# Tuning a nanobody against CsrD

One isoleucine stands out at this site on CsrD, a regulatory protein of the Enterobacteriaceae. It sits on a strand and offers the starting nanobody both a greasy side chain to lean on and a backbone to hydrogen-bond with.

The target sequence, possibly a single domain: MRWRTLIEQMLSRGGPRIYQKPAVMKNGNVHHRELMCRIFDGTEEVISAEYLPMVLQFGLSEEYDRQQITRLIPFLSFWPEENLALQVTVESLIRPRFQRWLRDTLRKVRISGEILLG

The starting nanobody (VHH): QVQLVESGGGLVQAGGSLRLSCTASGYTSNIILMAWYRQAPGKERELVAAIFDGGSTNYADSVKGRFTISRDNTKNTVSLQMDSLKPEDTAVYYCNAVRQDGRPLELEWFWGQGTQVTVSS

Backbone model:
Amino acid sequence: MRWRTLIEQMLSRGGPRIYQKPAVMKNGNVHHRELMCRIFDGTEEVISAEYLPMVLQFGLSEEYDRQQITRLIPFLSFWPEENLALQVTVESLIRPRFQRWLRDTLRKVRISGEILLG
Amino acid sequence: QVQLVESGGGLVQAGGSLRLSCTASGYTSNIILMAWYRQAPGKERELVAAIFDGGSTNYADSVKGRFTISRDNTKNTVSLQMDSLKPEDTAVYYCNAVRQDGRPLELEWFWGQGTQVTVSS
């Protein structure tokens, strides 16, 4: 399957699949929970490290980030005491319309965590 | 609250150079990016350059190779070195800083008042 077709199909379905796991420090203590985004190409899952460069190259970062964040919100709301990481592309964060949307969205959900820029 | 104070704008001939500076003061912990935007009359505000926590940078295509953004974390200062200036670089340049809090997670955007850059032919 071609990269553009794969990414556009993911966006048409409302974003990537969401998985979670604890991120563990070397001393064994949980630092935070990582939320992982994956998409399915028909035979295997593709991790975000593999598909994000194509999202950026095609100029689809803003739509992708809006969808992945929307899908993450229910998970983020269940862990108000945890340090949750929300990955946001740099290309989205520098766009004024996305900035306003993200600010308003975070104010509505009122979660604890941090933004990680990718 | 974060206050941004810009300096370094002015009038310069084409081919010349200017260095813009922006200093953040107030509650400056957890600034995750600082950037320069510009707005020419009748146009929308556009990104010029951004520098992120960790040091990576992003530039508009129109300024690559001519402009350099840098950050002095000890002073919360971002600078924009503008070389080989052209009349189309004429605009008001705005400093921007983005700060995050974690409890609750919130992003705040702060803008300076703008500094005029005029490049004469």

That isoleucine is target Ile115. Numbering runs sequentially along each chain, without an antibody scheme. Every structure here is predicted, and every outcome comes from comparing modelled interfaces rather than from measurement. Each mutant is built on the best design so far.

## 1. L105G/W109Y

In the binder's CDR3, Leu105 nestles among target Leu106, Ile111, Gly113, Glu114 and Ile115, and shares a backbone hydrogen bond with Ile111. Binder Trp109 lies against target Gln99 and Arg103, hydrogen-bonding to the glutamine.

The mutant is predicted to bind far worse, with no reliable docking. Glycine probably empties a hydrophobic pocket and loosens the loop, though the tyrosine may contribute.

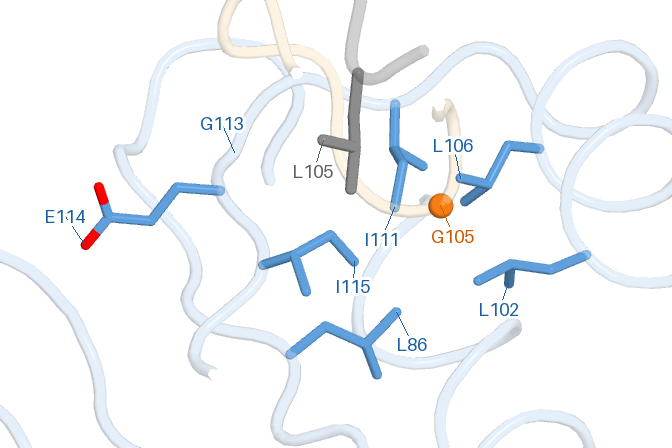
L105G overlaid on the earlier pose, with the old side chain gray, the new residue orange, and target residues including Leu106, Ile111 and Ile115 blue. These views use one predicted model apiece and draw its polar contacts as dashes; the text follows the consensus of the predictions, so the two can differ.

## 2. G102A/L107Y

Binder Gly102 pairs backbone to backbone with target Gly113, while binder Leu107 touches target Leu102, Leu106 and Ile115.

The calculation strongly disfavors this pair and cannot place the nanobody with confidence. Alanine may restrict the CDR3 turn, and tyrosine may be too bulky and polar for the aliphatic patch.

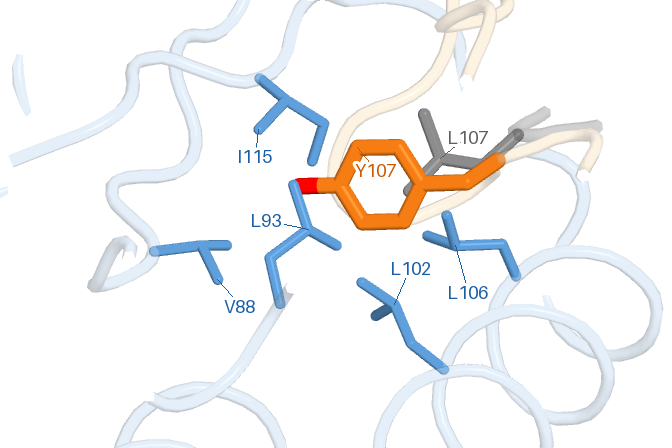
L107Y overlaid on the earlier pose, near target Leu102, Leu106 and Ile115.

## 3. I32W/R103H

Ile32 in CDR1 grazes target Leu93 and Leu117. The binder's Arg103 only brushes target Glu81, Asn83 and Ser112.

Predicted affinity decreases sharply, and no dependable complex emerges. Such light contacts explain little, although tryptophan could crowd the target's leucines.

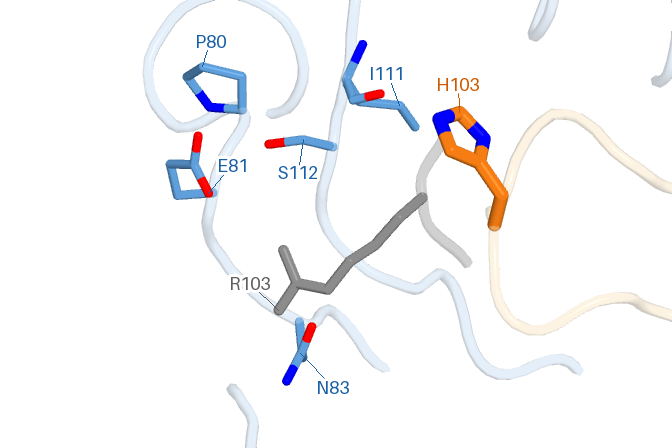
Binder R103H beside target Glu81, Asn83 and Ser112.

## 4. P104G/L107I

In CDR3, Pro104 rests on target Arg110, and Leu107 meets target Leu102, Leu106 and Ile115.

These changes are predicted to be very harmful, leaving the binding mode uncertain. Losing proline may make the loop too flexible. Isoleucine branches closer to the backbone than leucine, so it may also fit differently.

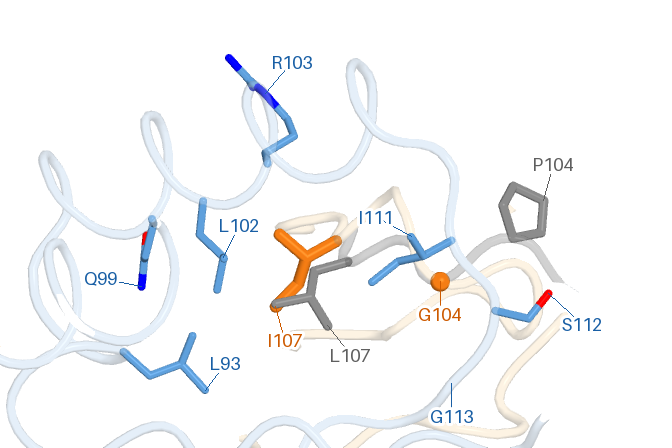
P104G and L107I overlaid on the earlier pose, near target Leu93, Leu102 and Ile111.

## 5. L33K/E106R

Leu33 in CDR1 contacts target Leu93, and Glu106 in CDR3 forms a salt bridge with target Arg107.

The combination is predicted to diminish binding greatly, and the model settles on no clear arrangement. Plausibly, lysine brings charge to a nonpolar contact while arginine turns an attraction into a repulsion.

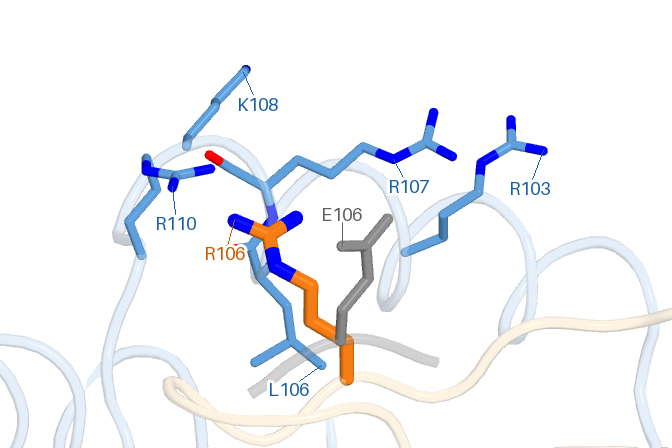
E106R overlaid on the earlier pose, near target Arg103, Arg107 and Arg110.

## 6. I32N/G102P

Binder Ile32 sits at the edge of target Leu93 and Leu117, and binder Gly102 hydrogen-bonds to the backbone of target Gly113.

Predicted affinity drops steeply, without a trustworthy structure to inspect. Proline has no backbone NH and little freedom, so it could disrupt the pairing. Asparagine also seems a poor partner for leucines.

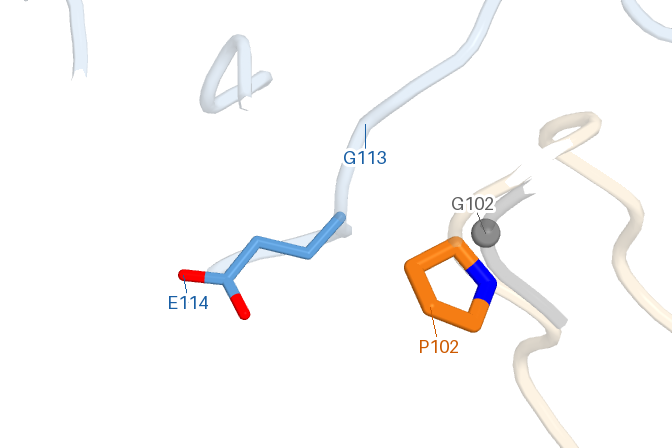
G102P overlaid on the earlier pose, beside target Gly113 and Glu114.

## 7. R103Y/W109H

The binder's Arg103 skims target Glu81, Asn83 and Ser112. Its Trp109 hydrogen-bonds to target Gln99 and covers both that residue and the target's own Arg103.

This mutant is heavily disfavored by the calculation, and its placement is unresolved. Histidine offers the helix less nonpolar surface, which may matter, as may losing a positive charge near target Glu81.

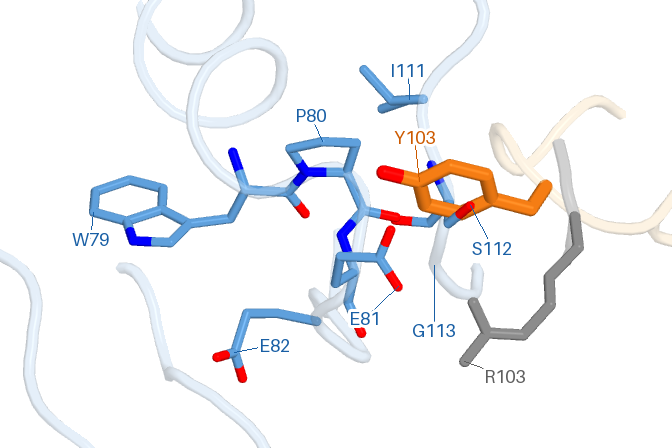
Binder R103Y overlaid on the earlier pose, near target Pro80, Glu81 and Ser112.

## 8. N58P/R103Q

Asn58 in CDR2 just reaches target Val90 and Ile94. Binder Arg103 is similarly peripheral to target Glu81, Asn83 and Ser112.

The result is predicted to bind much worse, with no convincing pose. The contacts don't account for this, though proline might distort the strand supporting CDR2.

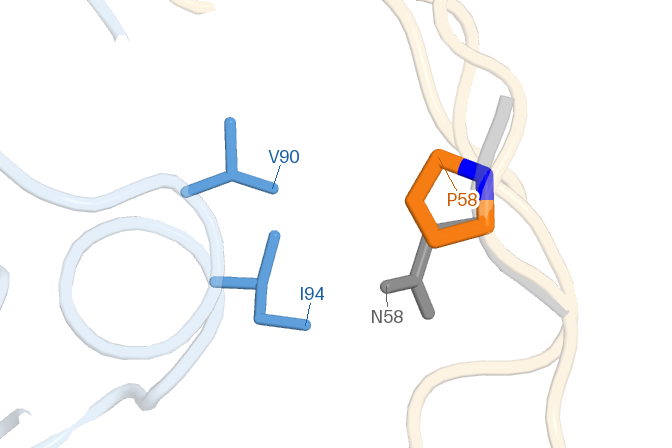
N58P overlaid on the earlier pose, near target Val90 and Ile94.

## 9. N58V/Q100K

Binder Asn58 lightly touches target Val90 and Ile94. Gln100 in CDR3 lies along target Glu114 and Ile115 and hydrogen-bonds to the Ile115 backbone.

A large decrease in affinity is predicted, and the new contacts cannot be read reliably. Lysine might seem a match for target Glu114, but it probably cannot reproduce the amide's hydrogen bonding.

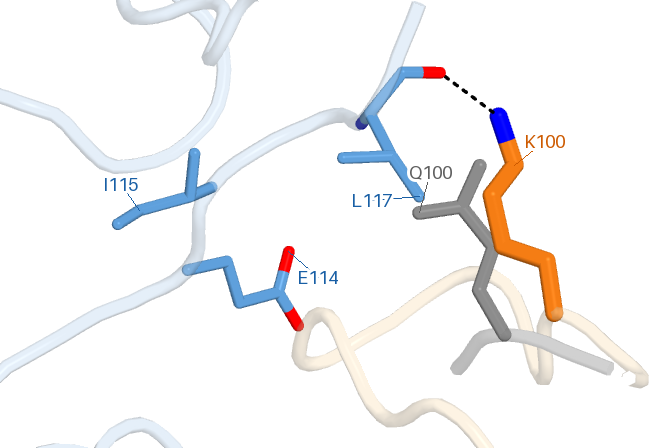
Q100K beside target Glu114, Ile115 and Leu117.

## 10. F52K/Q100V

Phe52 in CDR2 covers target Val90, Ile94 and Leu117, while binder Gln100 holds the backbone of target Ile115.

The pair is predicted to be severely harmful and yields no credible complex. Lysine would put charge on a hydrophobic patch, and valine's side chain cannot hydrogen-bond. Either could be responsible.

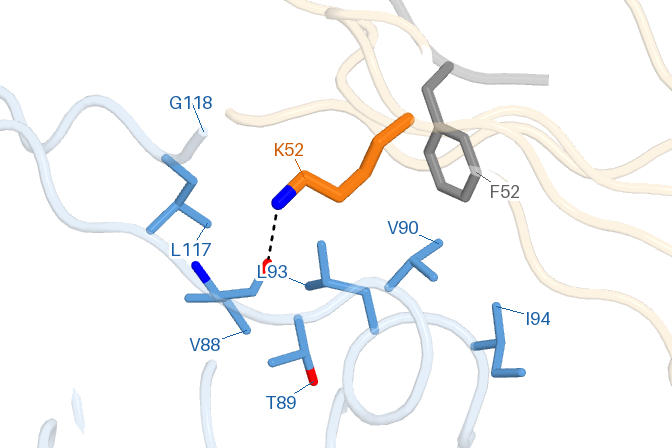
F52K near target Val90, Ile94 and Leu117.

## 11. D101Y/L105F

Binder Asp101 makes glancing contact with target Gly113. Binder Leu105 fills the space among target Leu106, Ile111 and Ile115.

The calculation disfavors this mutant by a wide margin and leaves its docking in doubt. Phenylalanine keeps the hydrophobicity but may be the wrong shape, and the tyrosine could separately disturb CDR3.

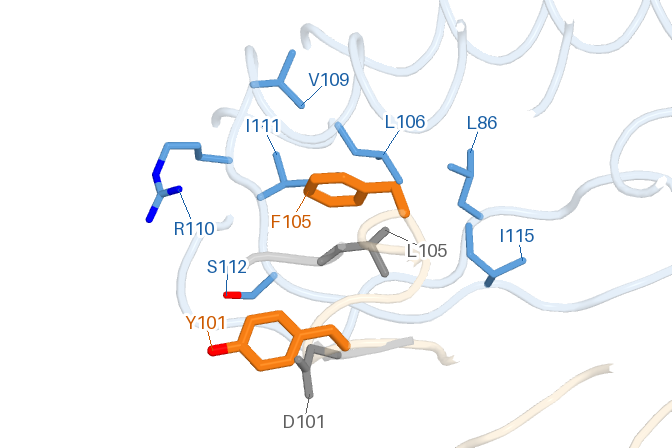
D101Y and L105F overlaid on the earlier pose, with target Leu106, Ile111 and Ile115.

## 12. Q100D/E106R

Both binder residues make polar links, Gln100 to the backbone of target Ile115 and Glu106 to target Arg107.

Replacing them is predicted to diminish binding drastically, and no firm pose remains. The shorter aspartate may miss the backbone and repel target Glu114, while arginine would face a basic stretch of the target.

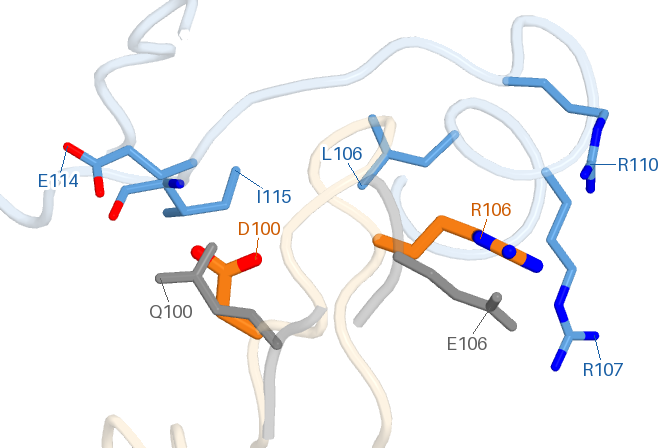
Q100D and E106R overlaid on the earlier pose, with target Arg107, Glu114 and Ile115.

## 13. I32V/F52I

Binder Ile32 grazes target Leu93 and Leu117, and binder Phe52 sits on target Val90, Ile94 and Leu117.

This mutant is predicted to bind better and replaces the starting nanobody as the best design so far. Binder Val32 now presses on target Leu117, and Ile52 keeps target Val90 and Leu117 while giving up Ile94. Binder Leu33 shifts from target Leu93 to Leu117, and the salt bridge from binder Glu106 to target Arg107 disappears. The smaller nonpolar side chains may together let the loops settle around Leu117.

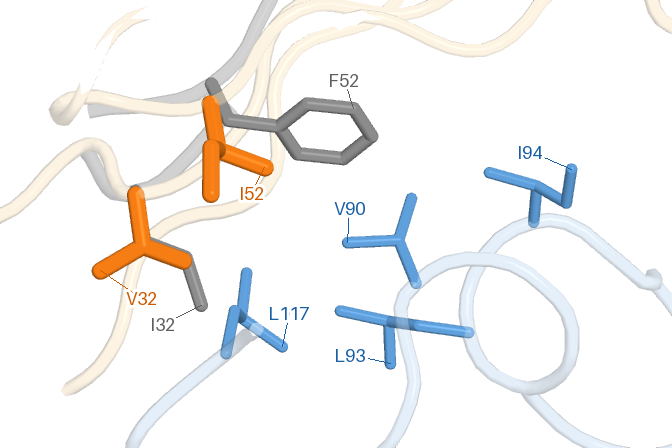
I32V and F52I with target Val90, Leu93, Ile94 and Leu117.

## 14. V32N/L105S

Binder Val32 contacts target Leu117, and binder Leu105 still occupies its pocket beside target Leu106, Ile111 and Ile115.

Against the I32V/F52I design, predicted affinity decreases greatly, so neither change is kept. No reliable interface is modelled, but small polar side chains would likely leave both hydrophobic surfaces poorly covered.

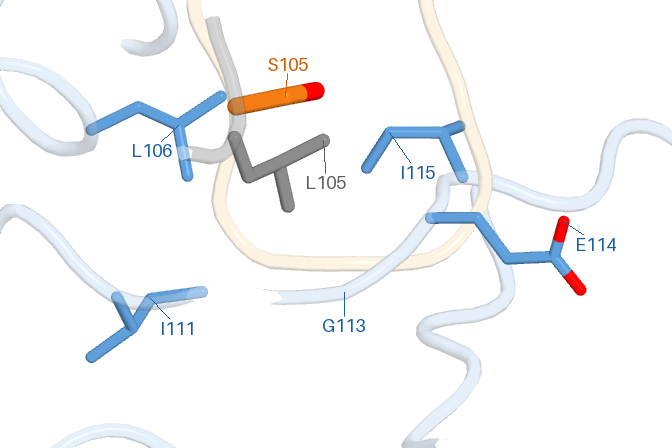
L105S overlaid on the earlier pose, among target Leu106, Ile111 and Ile115.

## 15. V32M/W109F

Binder Val32 rests on target Leu117. In the best design so far, Trp109 touches target Leu93, Gln99 and Arg103 and hydrogen-bonds to Gln99.

The changes are predicted to boost binding, and both are carried forward alongside Ile52. Met32 reaches target Leu93, Ile115 and Leu117. Phe109 lies along target Gln99, Arg100 and Arg103, without the hydrogen bond.

Elsewhere, target Gln99 gains a hydrogen bond from binder Asn96 and a contact from binder Leu107. Binder Tyr37 meets target Pro96, while binder Leu33 leaves target Leu117. Flexible methionine probably fills the patch more fully, and the smaller ring may let the helix sit closer.

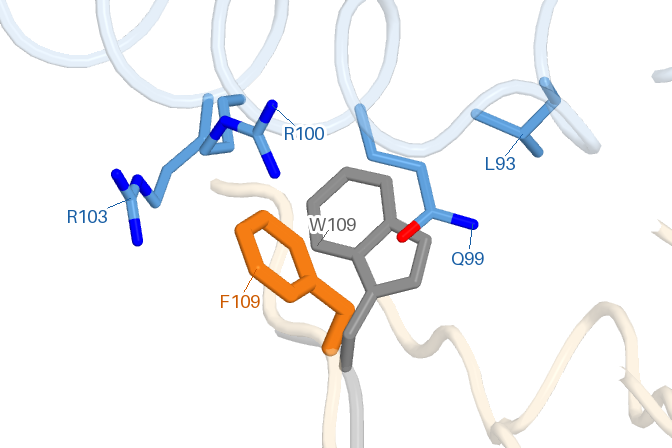
W109F with target Leu93, Gln99, Arg100 and Arg103.

## 16. E106D/F109D

Binder Glu106 now only brushes target Arg110, while Phe109 lies against target Gln99, Arg100 and Arg103.

The mutant is predicted to bind far worse than the best design so far, lacks a dependable pose and is dropped. Aspartate near arginines sounds attractive, but the ring probably serves to cover their nonpolar stems, which a short carboxylate cannot do. Shortening Glu106 may add to the loss.

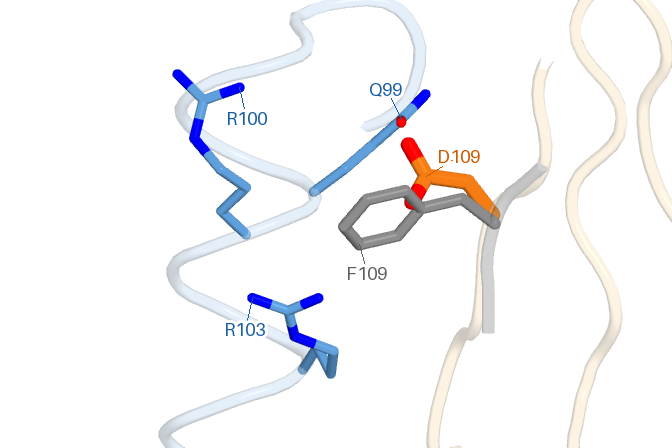
F109D overlaid on the earlier pose, near target Gln99, Arg100 and Arg103.

## What this target wants

The overall best is mutant 15, which carries I32M/F52I/W109F relative to the start. It is predicted to bind far better than the starting nanobody, with a confidently modelled interface.

Its sequence: QVQLVESGGGLVQAGGSLRLSCTASGYTSNIMLMAWYRQAPGKERELVAAIIDGGSTNYADSVKGRFTISRDNTKNTVSLQMDSLKPEDTAVYYCNAVRQDGRPLELEFFWGQGTQVTVSS

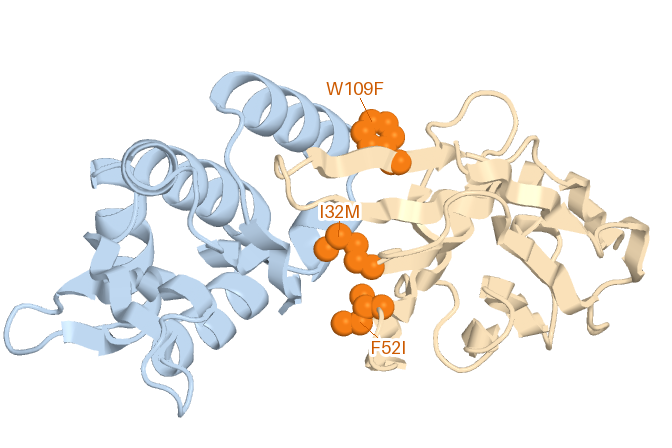
The final complex, with the target pale blue, the binder pale orange and side chains that differ from the start as orange spheres.

Every mutant combines two changes, so preferences at single positions are inferences. The predictions favor medium-sized nonpolar side chains on the target patch formed by Val90, Leu93, Ile115 and Leu117, here binder Met32 and Ile52. Along the target helix bearing Gln99 and Arg103, they favor binder Leu107 and a nonpolar ring at 109, with Asn96 supplying a hydrogen bond. Framework Tyr37, Leu47 and Trp111, never varied, add contacts around target Ile94 and Pro96.

They also favor keeping the CDR3 segment that follows the target's backbone: an amide at Gln100, glycine at 102, proline at 104 and leucine in the pocket at 105. The Glu106 salt bridge appears dispensable, although both mutants with arginine there fare badly.

The calculations argue against charged or small polar residues on the hydrophobic contacts, aromatic rings at binder positions 32, 105 and 107, and new prolines at 58 or 102. Light contact is no guarantee that a position is free to vary, since every mutant that replaces binder Arg103 is strongly disfavored.